# Substitutions in a minibinder against a bS18 acetyltransferase

The target is [ribosomal protein bS18]-alanine N-acetyltransferase from Clostridiaceae, possibly just one domain of it.

Target sequence: MHNIEYMTDKDINDVYNINLQSLKNPWSMESLKSELHNNKAKYVVCKDQSGTVLGFGGMWIIYGEGNVTNIAVAKEARRCGVGTKILNSLVSICKGEGADAMTLEVRESNTAAISLYEKSGFVSCGLRKNFYSNPIENAVIMWNYNINSME

Starting binder sequence: LSREEKRQLRIIVWEKLGELEDAIHEGDEERVEEVLEEAREEARGVEKDPKGVEELMDFFRVQRDLMRDNLPLLDDGEFRGKFYRPPREVQ

In silico complex, binder last:
């Protein structure tokens, strides 16, 4: 059993460690903390039954549009459906807020993440050339316009 | 806010975030302040509640500080891509 909760200050150290482990250019502790005080941000954590943080994700909701910022899963918890649970919770939050659409960027080579997003209703809509560094790589731009139609 | 007002505010947000990122990356502090003032004035043309405008300005100031604190990462797509204009289908 894995549970989704809104991220709080008590989660920040665990989130920071997953961020360091999972992202090529990890955010500073200060940047992660400021997201908790960003009035347009929604962040969640996925925990196991013992309260261990397995992953986190977040988005900005900008006047009815959800813009996913990060989804990261702890190395030990990958391929256990944690990423899907996080993404579905962000979609559910957008539905509850009355958002019209969601969007995200993803490394072109990250075929596993792209497949996960496609299963959740996201569609590839373009590229941002050389968007990522370490290594330099294109981003695929994906949109989900059917948030309210999803079951 | 109406659907059209939300659309206008989204355009303002992403346009001004991109301009802010560029100004900070170039070290142009006068331009940073100009972008913030432009954002406020443009938002006032759409958002009639002064509290809504100030909430948006608070958001921009947080992003300004994050961009400054992460200057080496501004050449990194993790931040830079967040502030480019949205795809056309969201207009």
């Amino acid at each position: 059993m894995h549970n989704i909760e809104y991220m709080t200050d008590k989660d920040i150290n665990d989130v920071y460690n997953i961020n360091l482990q999972s992202l090529k250019n990890p955010w500073s502790m200060e940047s992660l903390k400021s997201e908790l005080h960003n009035n347009k941000a929604k962040y969640v954590v996925c925990k196991d039954q013992s309260g261990t943080v397995l992953g986190f994700g977040g988005m900005w909701i900008i006047y009815g549009e959800g813009n996913v910022t990060n989804i990261a899963v702890a190395k030990e918890a990958r391929r256990c459906g944690v990423g899907t649970k996080i993404l579905n919770s962000l979609v559910s939050i957008c539905k509850g807020e009355g958002a019209d659409a969601m969007t995200l960027e993803v490394r072109e080579s990250n075929t596993a993440a792209i497949s996960l997003y496609e299963k959740s209703g996201f569609v590839s809509c373009g590229l941002r050339k050389n968007f990522y560094s370490n290594p330099i790589e294109n981003a695929v731009i994906m949109w989900n316009y059917n948030i309210n139609s999803m079951e | 806010l109406s659907r059209e007002e939300k659309r206008q505010l989204r355009i303002i947000v992403w346009e001004k975030l991109g301009e802010l990122e560029d100004a900070i990356h170039e070290g142009d502090e006068e331009r940073v302040e100009e972008v913030l003032e432009e954002a406020r004035e443009e938002a006032r043309g759409v958002e009639k509640d002064p509290k809504g405008v100030e909430e948006l300005m608070d958001f921009f100031r947080v992003q300004r500080d994050l961009m400054r604190d992460n200057l080496p990462l501004l050449d990194d797509g993790e931040f830079r891509g967040k502030f480019y204009r949205p795809p056309r289908e969201v207009q």

All structures and binding effects described here come from computational prediction, not laboratory measurement.

## Step 1: Phe83 to Tyr

Q: The starting binder is the first baseline, the design to beat. Its Phe83, in helix 4, has no consistent contact with the target. Does the Phe83 to Tyr variant hold on more tightly?

A: Seemingly not; its predicted grip stays similar, so the baseline stands. The binder repositions, its Arg85 forms a salt bridge with target Glu105, and the tyrosine only grazes target Ser31. The added hydroxyl apparently finds little to do.

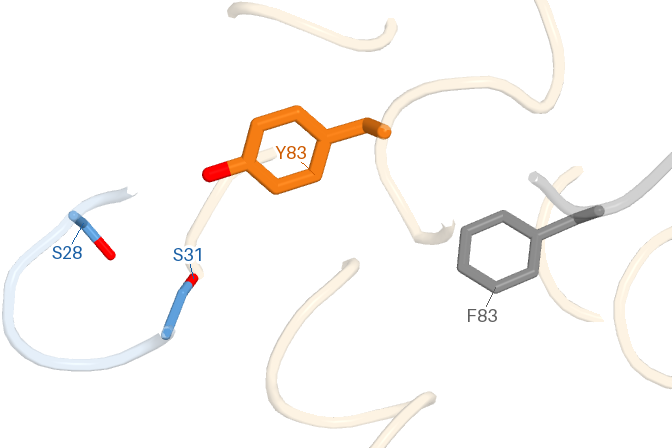
Phe83 to Tyr near target Ser28 and Ser31, with the old binder overlaid on the new pose, the old side chain gray, the new one orange and target residues blue. Only one of the repeated predictions is pictured each time, with dashes for its possible hydrogen bonds; the text goes by what most predictions agree on, which may be fewer bonds.

## Step 2: Leu66 to Ile

Q: Binder Leu66, in helix 3, rests against target Ser31. Should Leu66 to Ile be avoided?

A: No, it boosts predicted binding and becomes the baseline. Isoleucine reaches Ser31, Ser34 and Glu35 on a target helix. As the binder resettles, its Leu17 meets target Trp60, its Val62 meets Ser34, and its Asp69 hydrogen-bonds to Ser28. Branching closer to the backbone probably fits this surface better while keeping the same hydrophobic bulk.

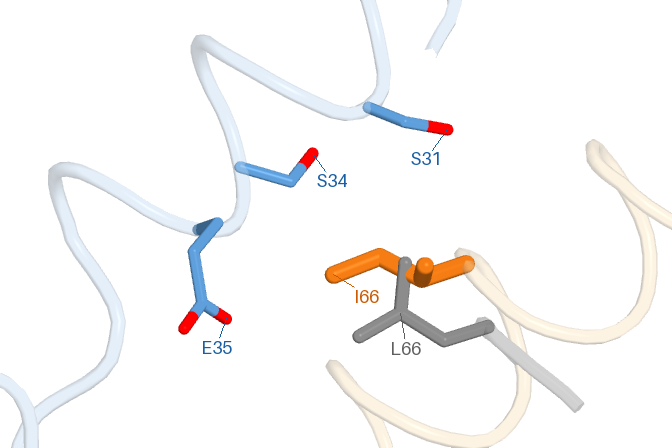
Leu66 to Ile with target Ser31, Ser34 and Glu35.

## Step 3: Arg80 to Leu and Arg85 to Glu

Q: Binder Arg80, in helix 4, lies against target Asn130 and hydrogen-bonds to its backbone. Binder Arg85, in a loop, pairs with target Glu105 but sits near the like-charged Arg128. Do Arg80 to Leu and Arg85 to Glu reduce binding?

A: No, predicted binding holds, and the baseline stays. In an altered pose, the leucine makes no lasting contact, the glutamate brushes target Arg128, and binder Glu78 meets target Tyr132. Losing an attraction and a repulsion together may roughly balance out.

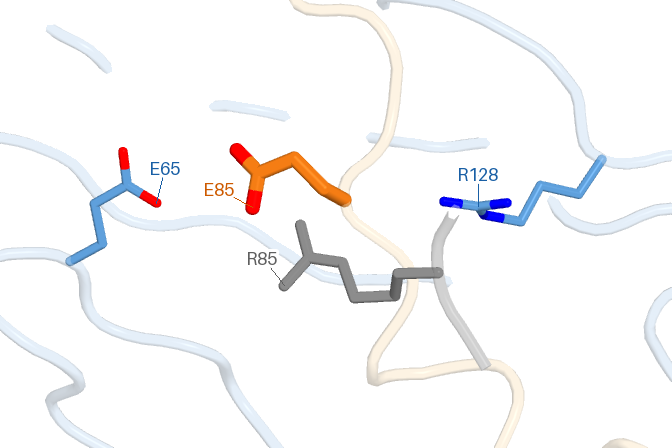
Arg85 to Glu with target Glu65 and Arg128, the old binder overlaid on the new pose.

## Step 4: Leu17 to Arg and Arg80 to Thr

Q: Binder Leu17, in helix 1, leans on target Trp60, while binder Arg80 holds target Asn130. Would you keep or drop a variant with Leu17 to Arg and Arg80 to Thr?

A: Drop it; predicted binding suffers badly. The new arginine pairs with target Glu105 but approaches the positive Arg128, and the threonine skims Lys129. The binder moves and gains salt bridges elsewhere, but its Arg10, Trp14 and Ile66 lose target Ile62, Trp60 and Ser34, respectively. Trading hydrophobic packing at position 17 for charge is the likelier cause, since step 3 tolerated losing Arg80, though neither substitution is tested alone.

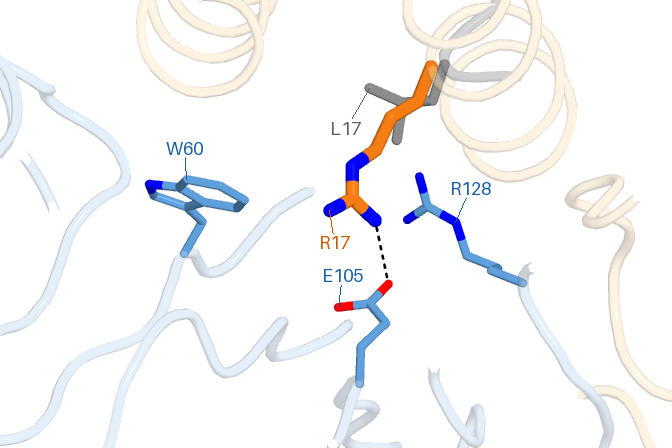
Leu17 to Arg with target Trp60, Glu105 and Arg128, the old binder overlaid on the new pose.

## Step 5: Arg85 to Ile

Q: Binder Arg85 sits between attraction to target Glu105 and repulsion from Arg128. If the binder carried Arg85 to Ile, would its binding get stronger?

A: No, it is predicted to stay about the same, and the baseline is retained. The binder shifts, leaving isoleucine in faint contact with target Glu105. The salt bridge seems to offer little net benefit.

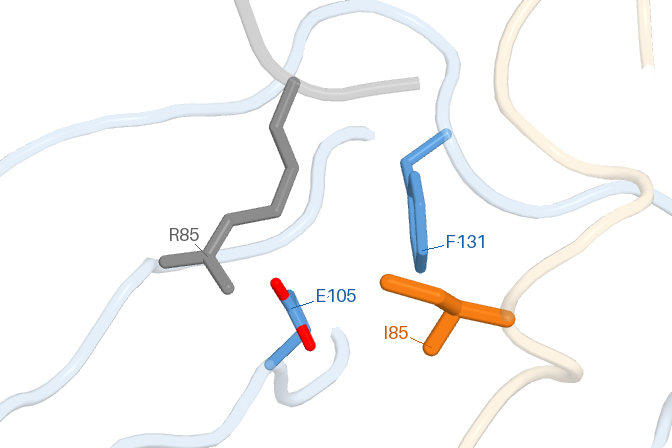
Arg85 to Ile with target Glu105 and Phe131, the old binder overlaid on the new pose.

## Step 6: Phe59 to Ile

Q: Binder Phe59, in helix 3, nestles among target Asn38, Lys40, Trp60 and Ile62. Does the Phe59 to Ile variant hold on more tightly?

A: Seemingly not; its predicted grip loosens sharply, and it is discarded. Isoleucine keeps target Lys40 and Ile62 but misses Asn38 and Trp60. The binder slips, gaining some packing elsewhere while its Val13, Glu55 and Ile66 lose target Tyr63, Asn39 and Ser34, respectively. Hydrophobicity alone appears insufficient: this site probably needs the reach and flat face of an aromatic ring.

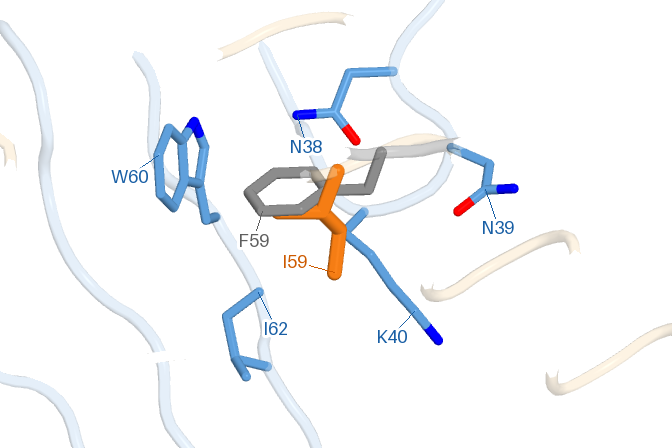
Phe59 to Ile with target Asn38, Asn39, Lys40, Trp60 and Ile62.

## Step 7: Lys6 to Val and Phe59 to Arg

Q: Binder Lys6, in helix 1, lies along target Tyr63, and binder Phe59 occupies the site by target Trp60. Should Lys6 to Val with Phe59 to Arg be avoided?

A: Yes, predicted binding drops steeply, so the baseline remains. The variant cannot be placed reliably on the target, so its contacts are unknown. A positive charge beside target Lys40 and the hydrophobic Trp60 and Ile62 is a plausible cause, but the valine may contribute.

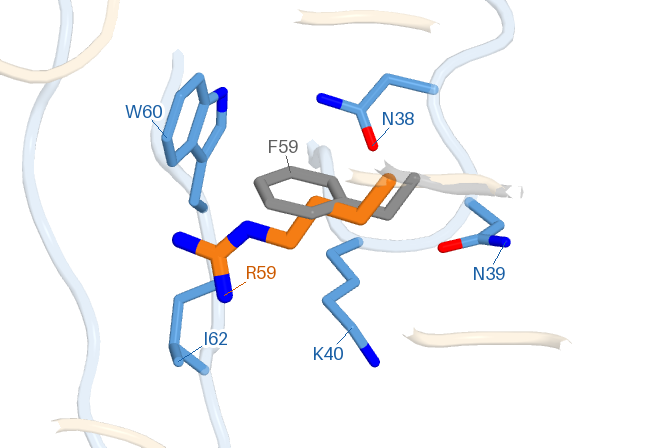
Phe59 to Arg with target Asn38, Asn39, Lys40, Trp60 and Ile62, the variant overlaid on the earlier design's pose.

## Step 8: Asp75 to Val and Lys82 to Leu

Q: Binder Asp75, in a loop, has no regular partner, and binder Lys82, in helix 4, just reaches target Trp27. Do Asp75 to Val and Lys82 to Leu reduce binding?

A: No, modelled binding holds, and the baseline is unchanged. Valine stays unengaged, while leucine brushes target Thr69, Asn70 and Phe131. A change of pose brings binder Phe79 onto target Trp27. Neither new hydrophobic group seems buried enough to help.

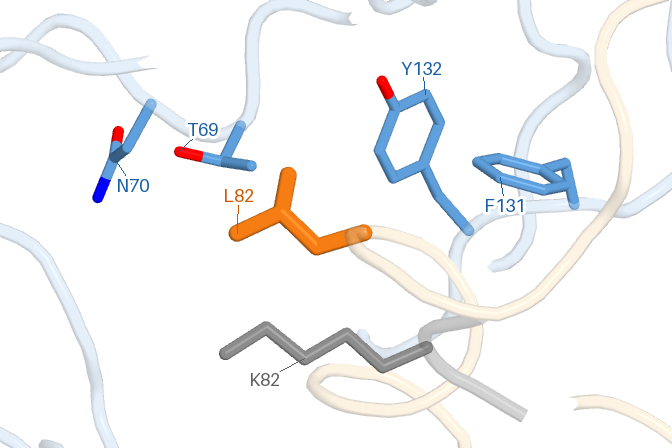
Lys82 to Leu with target Thr69, Asn70, Phe131 and Tyr132, the old binder overlaid on the new pose.

## Step 9: Glu55 to Asp

Q: Binder Glu55, in helix 3, hydrogen-bonds through its backbone to target Asn39. Would you keep the Glu55 to Asp variant or drop it?

A: Either would do; predicted binding hardly shifts, so the baseline keeps glutamate. The bond survives some movement of the binder, presumably because it does not depend on side-chain length.

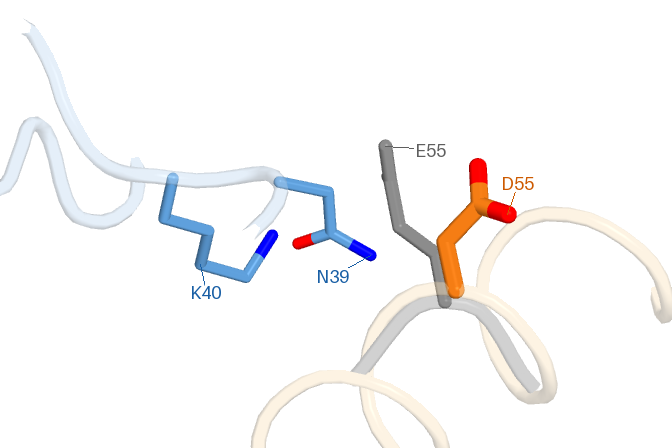
Glu55 to Asp with target Asn39 and Lys40.

## Step 10: Leu56 to Val

Q: Binder Leu56, in helix 3, lightly touches target Lys40 and Tyr63. If the binder carried Leu56 to Val, would its binding get stronger?

A: No, it is expected to weaken instead, and leucine stays. Valine sits more firmly against target Tyr63, but binder Leu17 loses target Trp60. A smaller residue that favors helices less may disturb how the binder's helices support each other, though the contacts do not establish this.

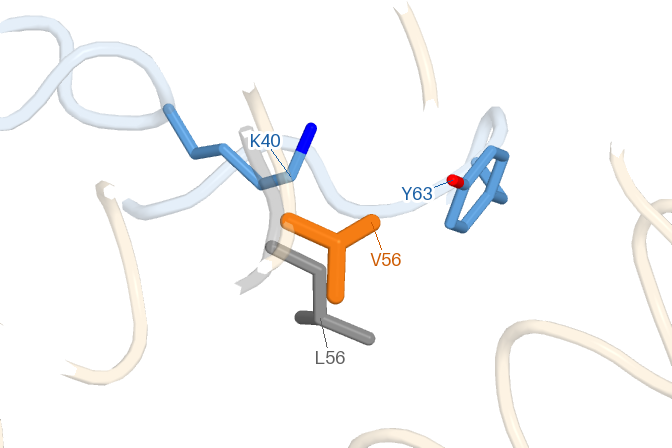
Leu56 to Val with target Lys40 and Tyr63.

## Step 11: Glu55 to Val and Arg88 to Leu

Q: Binder Glu55 makes its backbone bond to target Asn39, while binder Arg88, in a loop, has no settled contact. Does a variant with Glu55 to Val and Arg88 to Leu hold on more tightly?

A: Seemingly not; its computed grip stays similar, and it is not adopted. Valine preserves the backbone bond, suggesting that the charge at 55 is dispensable too. Leucine merely grazes target Asn70.

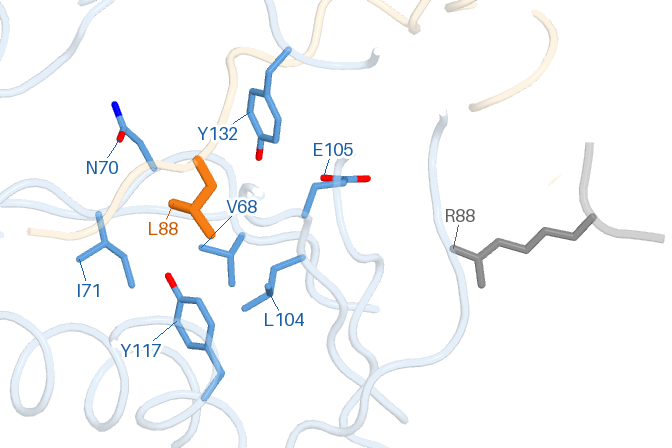
Arg88 to Leu with target Val68, Asn70, Ile71, Leu104, Glu105, Tyr117 and Tyr132, the old binder overlaid on the new pose.

## Step 12: Arg85 to His

Q: Binder Arg85 still bridges to target Glu105, close to Arg128. Should Arg85 to His be avoided?

A: Not necessarily; it is predicted to be neutral, leaving the baseline in place. Histidine skims target Arg128. With the binder repositioned, its Glu78 pairs with target Arg107 and its Phe79 meets Trp27, which may offset the lost salt bridge.

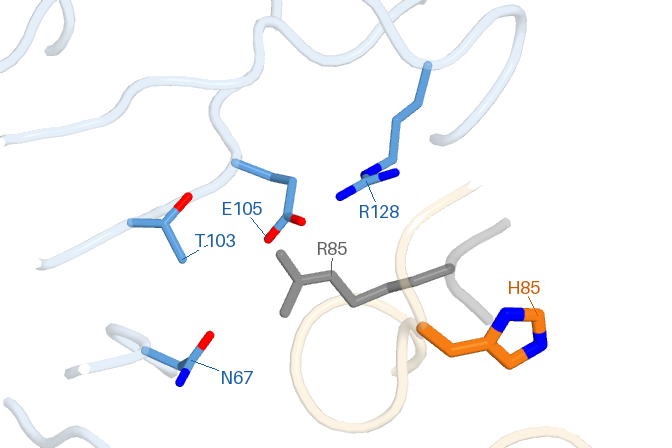
Arg85 to His with target Asn67, Thr103, Glu105 and Arg128.

## Step 13: Glu21 to Leu and Gly77 to Pro

Q: Neither binder Glu21, in helix 1, nor Gly77, in helix 4, contacts the target consistently. Do Glu21 to Leu and Gly77 to Pro reduce binding?

A: No, they increase predicted binding, and both join the baseline. Leucine remains out of contact, while proline rests on target Phe131. In the new pose, binder Glu78 lies against target Phe131 and Tyr132 and forms a backbone-to-backbone hydrogen bond with Phe131, although binder Ile66 leaves target Ser31.

Proline may stiffen the start of helix 4 while offering a nonpolar ring to the target's aromatic loop. Because the substitutions arrive together, neither can take sole credit.

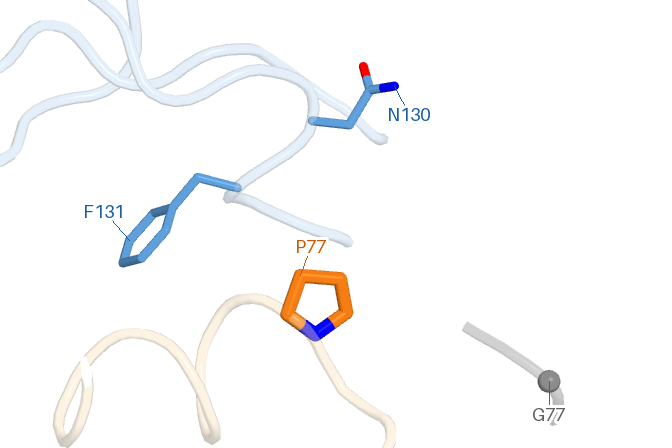
Gly77 to Pro with target Asn130 and Phe131, the old binder overlaid on the new pose.

## Step 14: Arg85 to Tyr and Gln91 to Arg

Q: Binder Arg85 now touches and hydrogen-bonds to target Asn67, besides pairing with Glu105. The binder's terminal Gln91 has no stable partner. Would you keep or drop Arg85 to Tyr with Gln91 to Arg?

A: Either way, predicted binding is much the same, so the baseline stands. Tyrosine hydrogen-bonds to target Glu65 and joins binder Pro86 against target Trp143, while the new arginine stays free. One set of contacts appears to replace another of similar value.

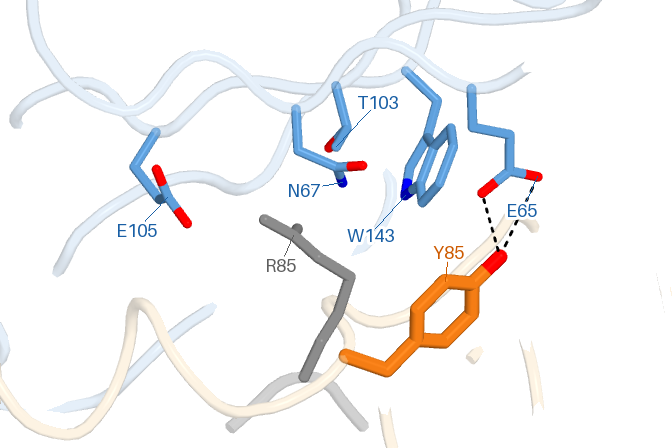
Arg85 to Tyr with target Glu65, Asn67, Thr103, Glu105 and Trp143.

## Step 15: Asp58 to Gln

Q: Binder Asp58, in helix 3, makes glancing contact with target Asn39. If the binder carried Asp58 to Gln, would its binding get stronger?

A: No, modelled binding stays about level, and aspartate remains. Glutamine does hydrogen-bond to target Asn39, but such a bond may do little more than replace one with water.

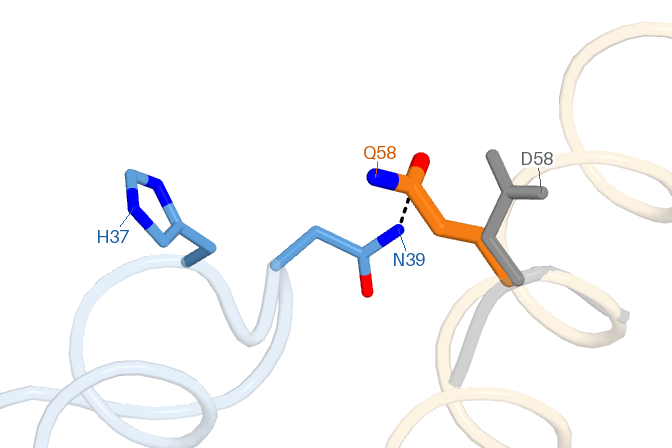
Asp58 to Gln with target His37 and Asn39.

## Step 16: Leu1 to Val and Gln91 to Ile

Q: At the binder's ends, Leu1 rests on target Tyr63 and Gln91 is unengaged. Does a variant with Leu1 to Val and Gln91 to Ile hold on more tightly?

A: Seemingly not; the predicted grip is similar, and neither is carried forward. Valine loses target Tyr63, while isoleucine finds Cys125. These effects may cancel, or the chain ends may be too mobile to matter.

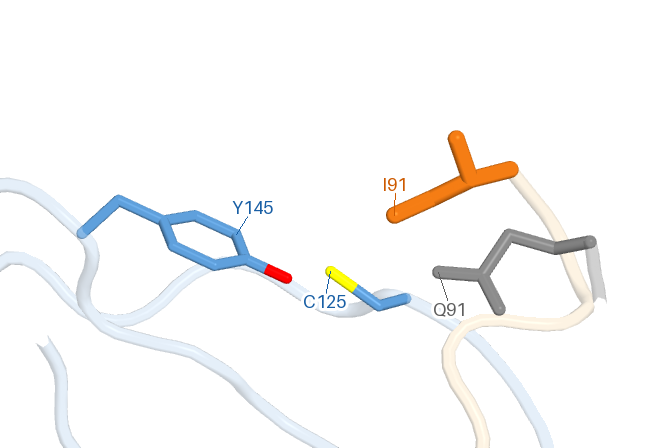
Gln91 to Ile with target Cys125 and Tyr145.

## Step 17: Lys6 to Glu

Q: Binder Lys6 runs alongside target Tyr63. Should Lys6 to Glu be avoided?

A: Not necessarily; the prediction is neutral, and the baseline keeps lysine. Glutamate still lies against target Tyr63, despite nearing the like-charged Asp100. The contact probably uses the carbon stem that both residues share. This tolerance also points toward Phe59 to Arg as the problem in step 7, without clearing the valine.

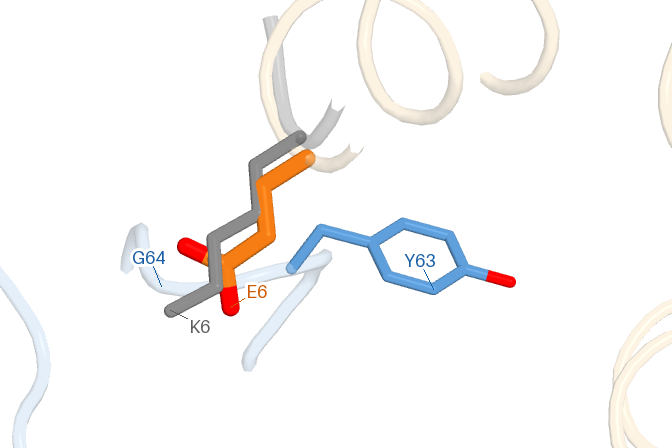
Lys6 to Glu with target Tyr63 and Gly64.

## Step 18: Tyr84 to Gly

Q: Binder Tyr84, in a loop, hydrogen-bonds through its backbone to target Arg128. Does Tyr84 to Gly reduce binding?

A: No, computed binding holds, and the baseline stays. Glycine keeps the backbone bond, so the ring appears unnecessary for it. Binder Asp76 also gains a hydrogen bond to target Asn25, and binder Pro86 meets target Trp143.

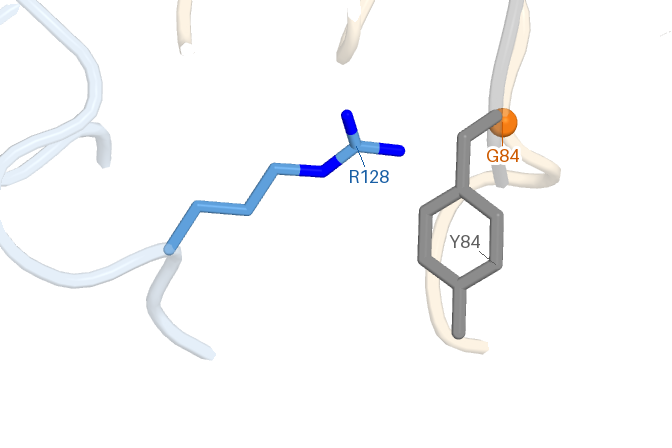
Tyr84 to Gly with target Arg128.

## The resulting design

The best design comes from step 13 and carries Glu21 to Leu, Leu66 to Ile and Gly77 to Pro. It is predicted to bind far better than the starting binder, with a confidently modelled interface.

Final binder sequence: LSREEKRQLRIIVWEKLGELLDAIHEGDEERVEEVLEEAREEARGVEKDPKGVEELMDFFRVQRDIMRDNLPLLDDPEFRGKFYRPPREVQ

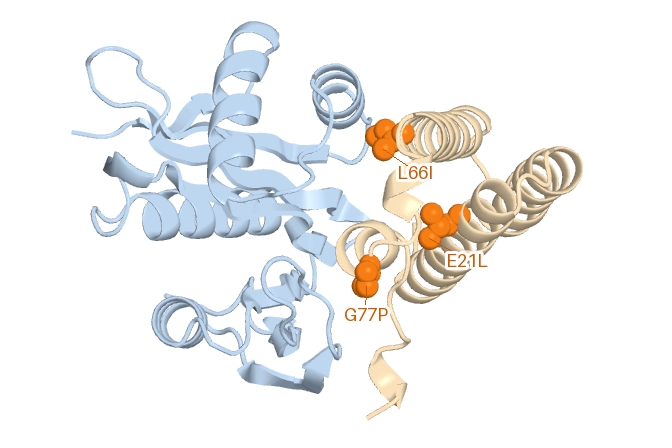
The whole final complex, with the target pale blue, the binder pale orange and side chains that differ from the start as orange spheres.

## What this target wants from a binder

The predictions favor hydrophobic cover around target Trp60, Ile62 and Tyr63. The binder supplies an aromatic ring at Phe59, apparently supported by leucines at 17 and 56. Binder Leu9, Val13 and Trp14 extend this cover, and Arg10 pairs with target Glu65, though these four go untested.

They also favor isoleucine at binder position 66, against target Ser34 and Glu35, and proline at 77, beside target Phe131, with proline's benefit seen only alongside Leu21. Binder positions 55 and 84 bond through their backbones and tolerate the side chains tried, while 6, 58 and 85 also allow variety.

The predictions argue against shrinking binder Phe59 or Leu56 and, less certainly, against arginine at 17 or 59. Extra salt bridges or hydrogen bonds are not expected to repay lost packing around target Trp60.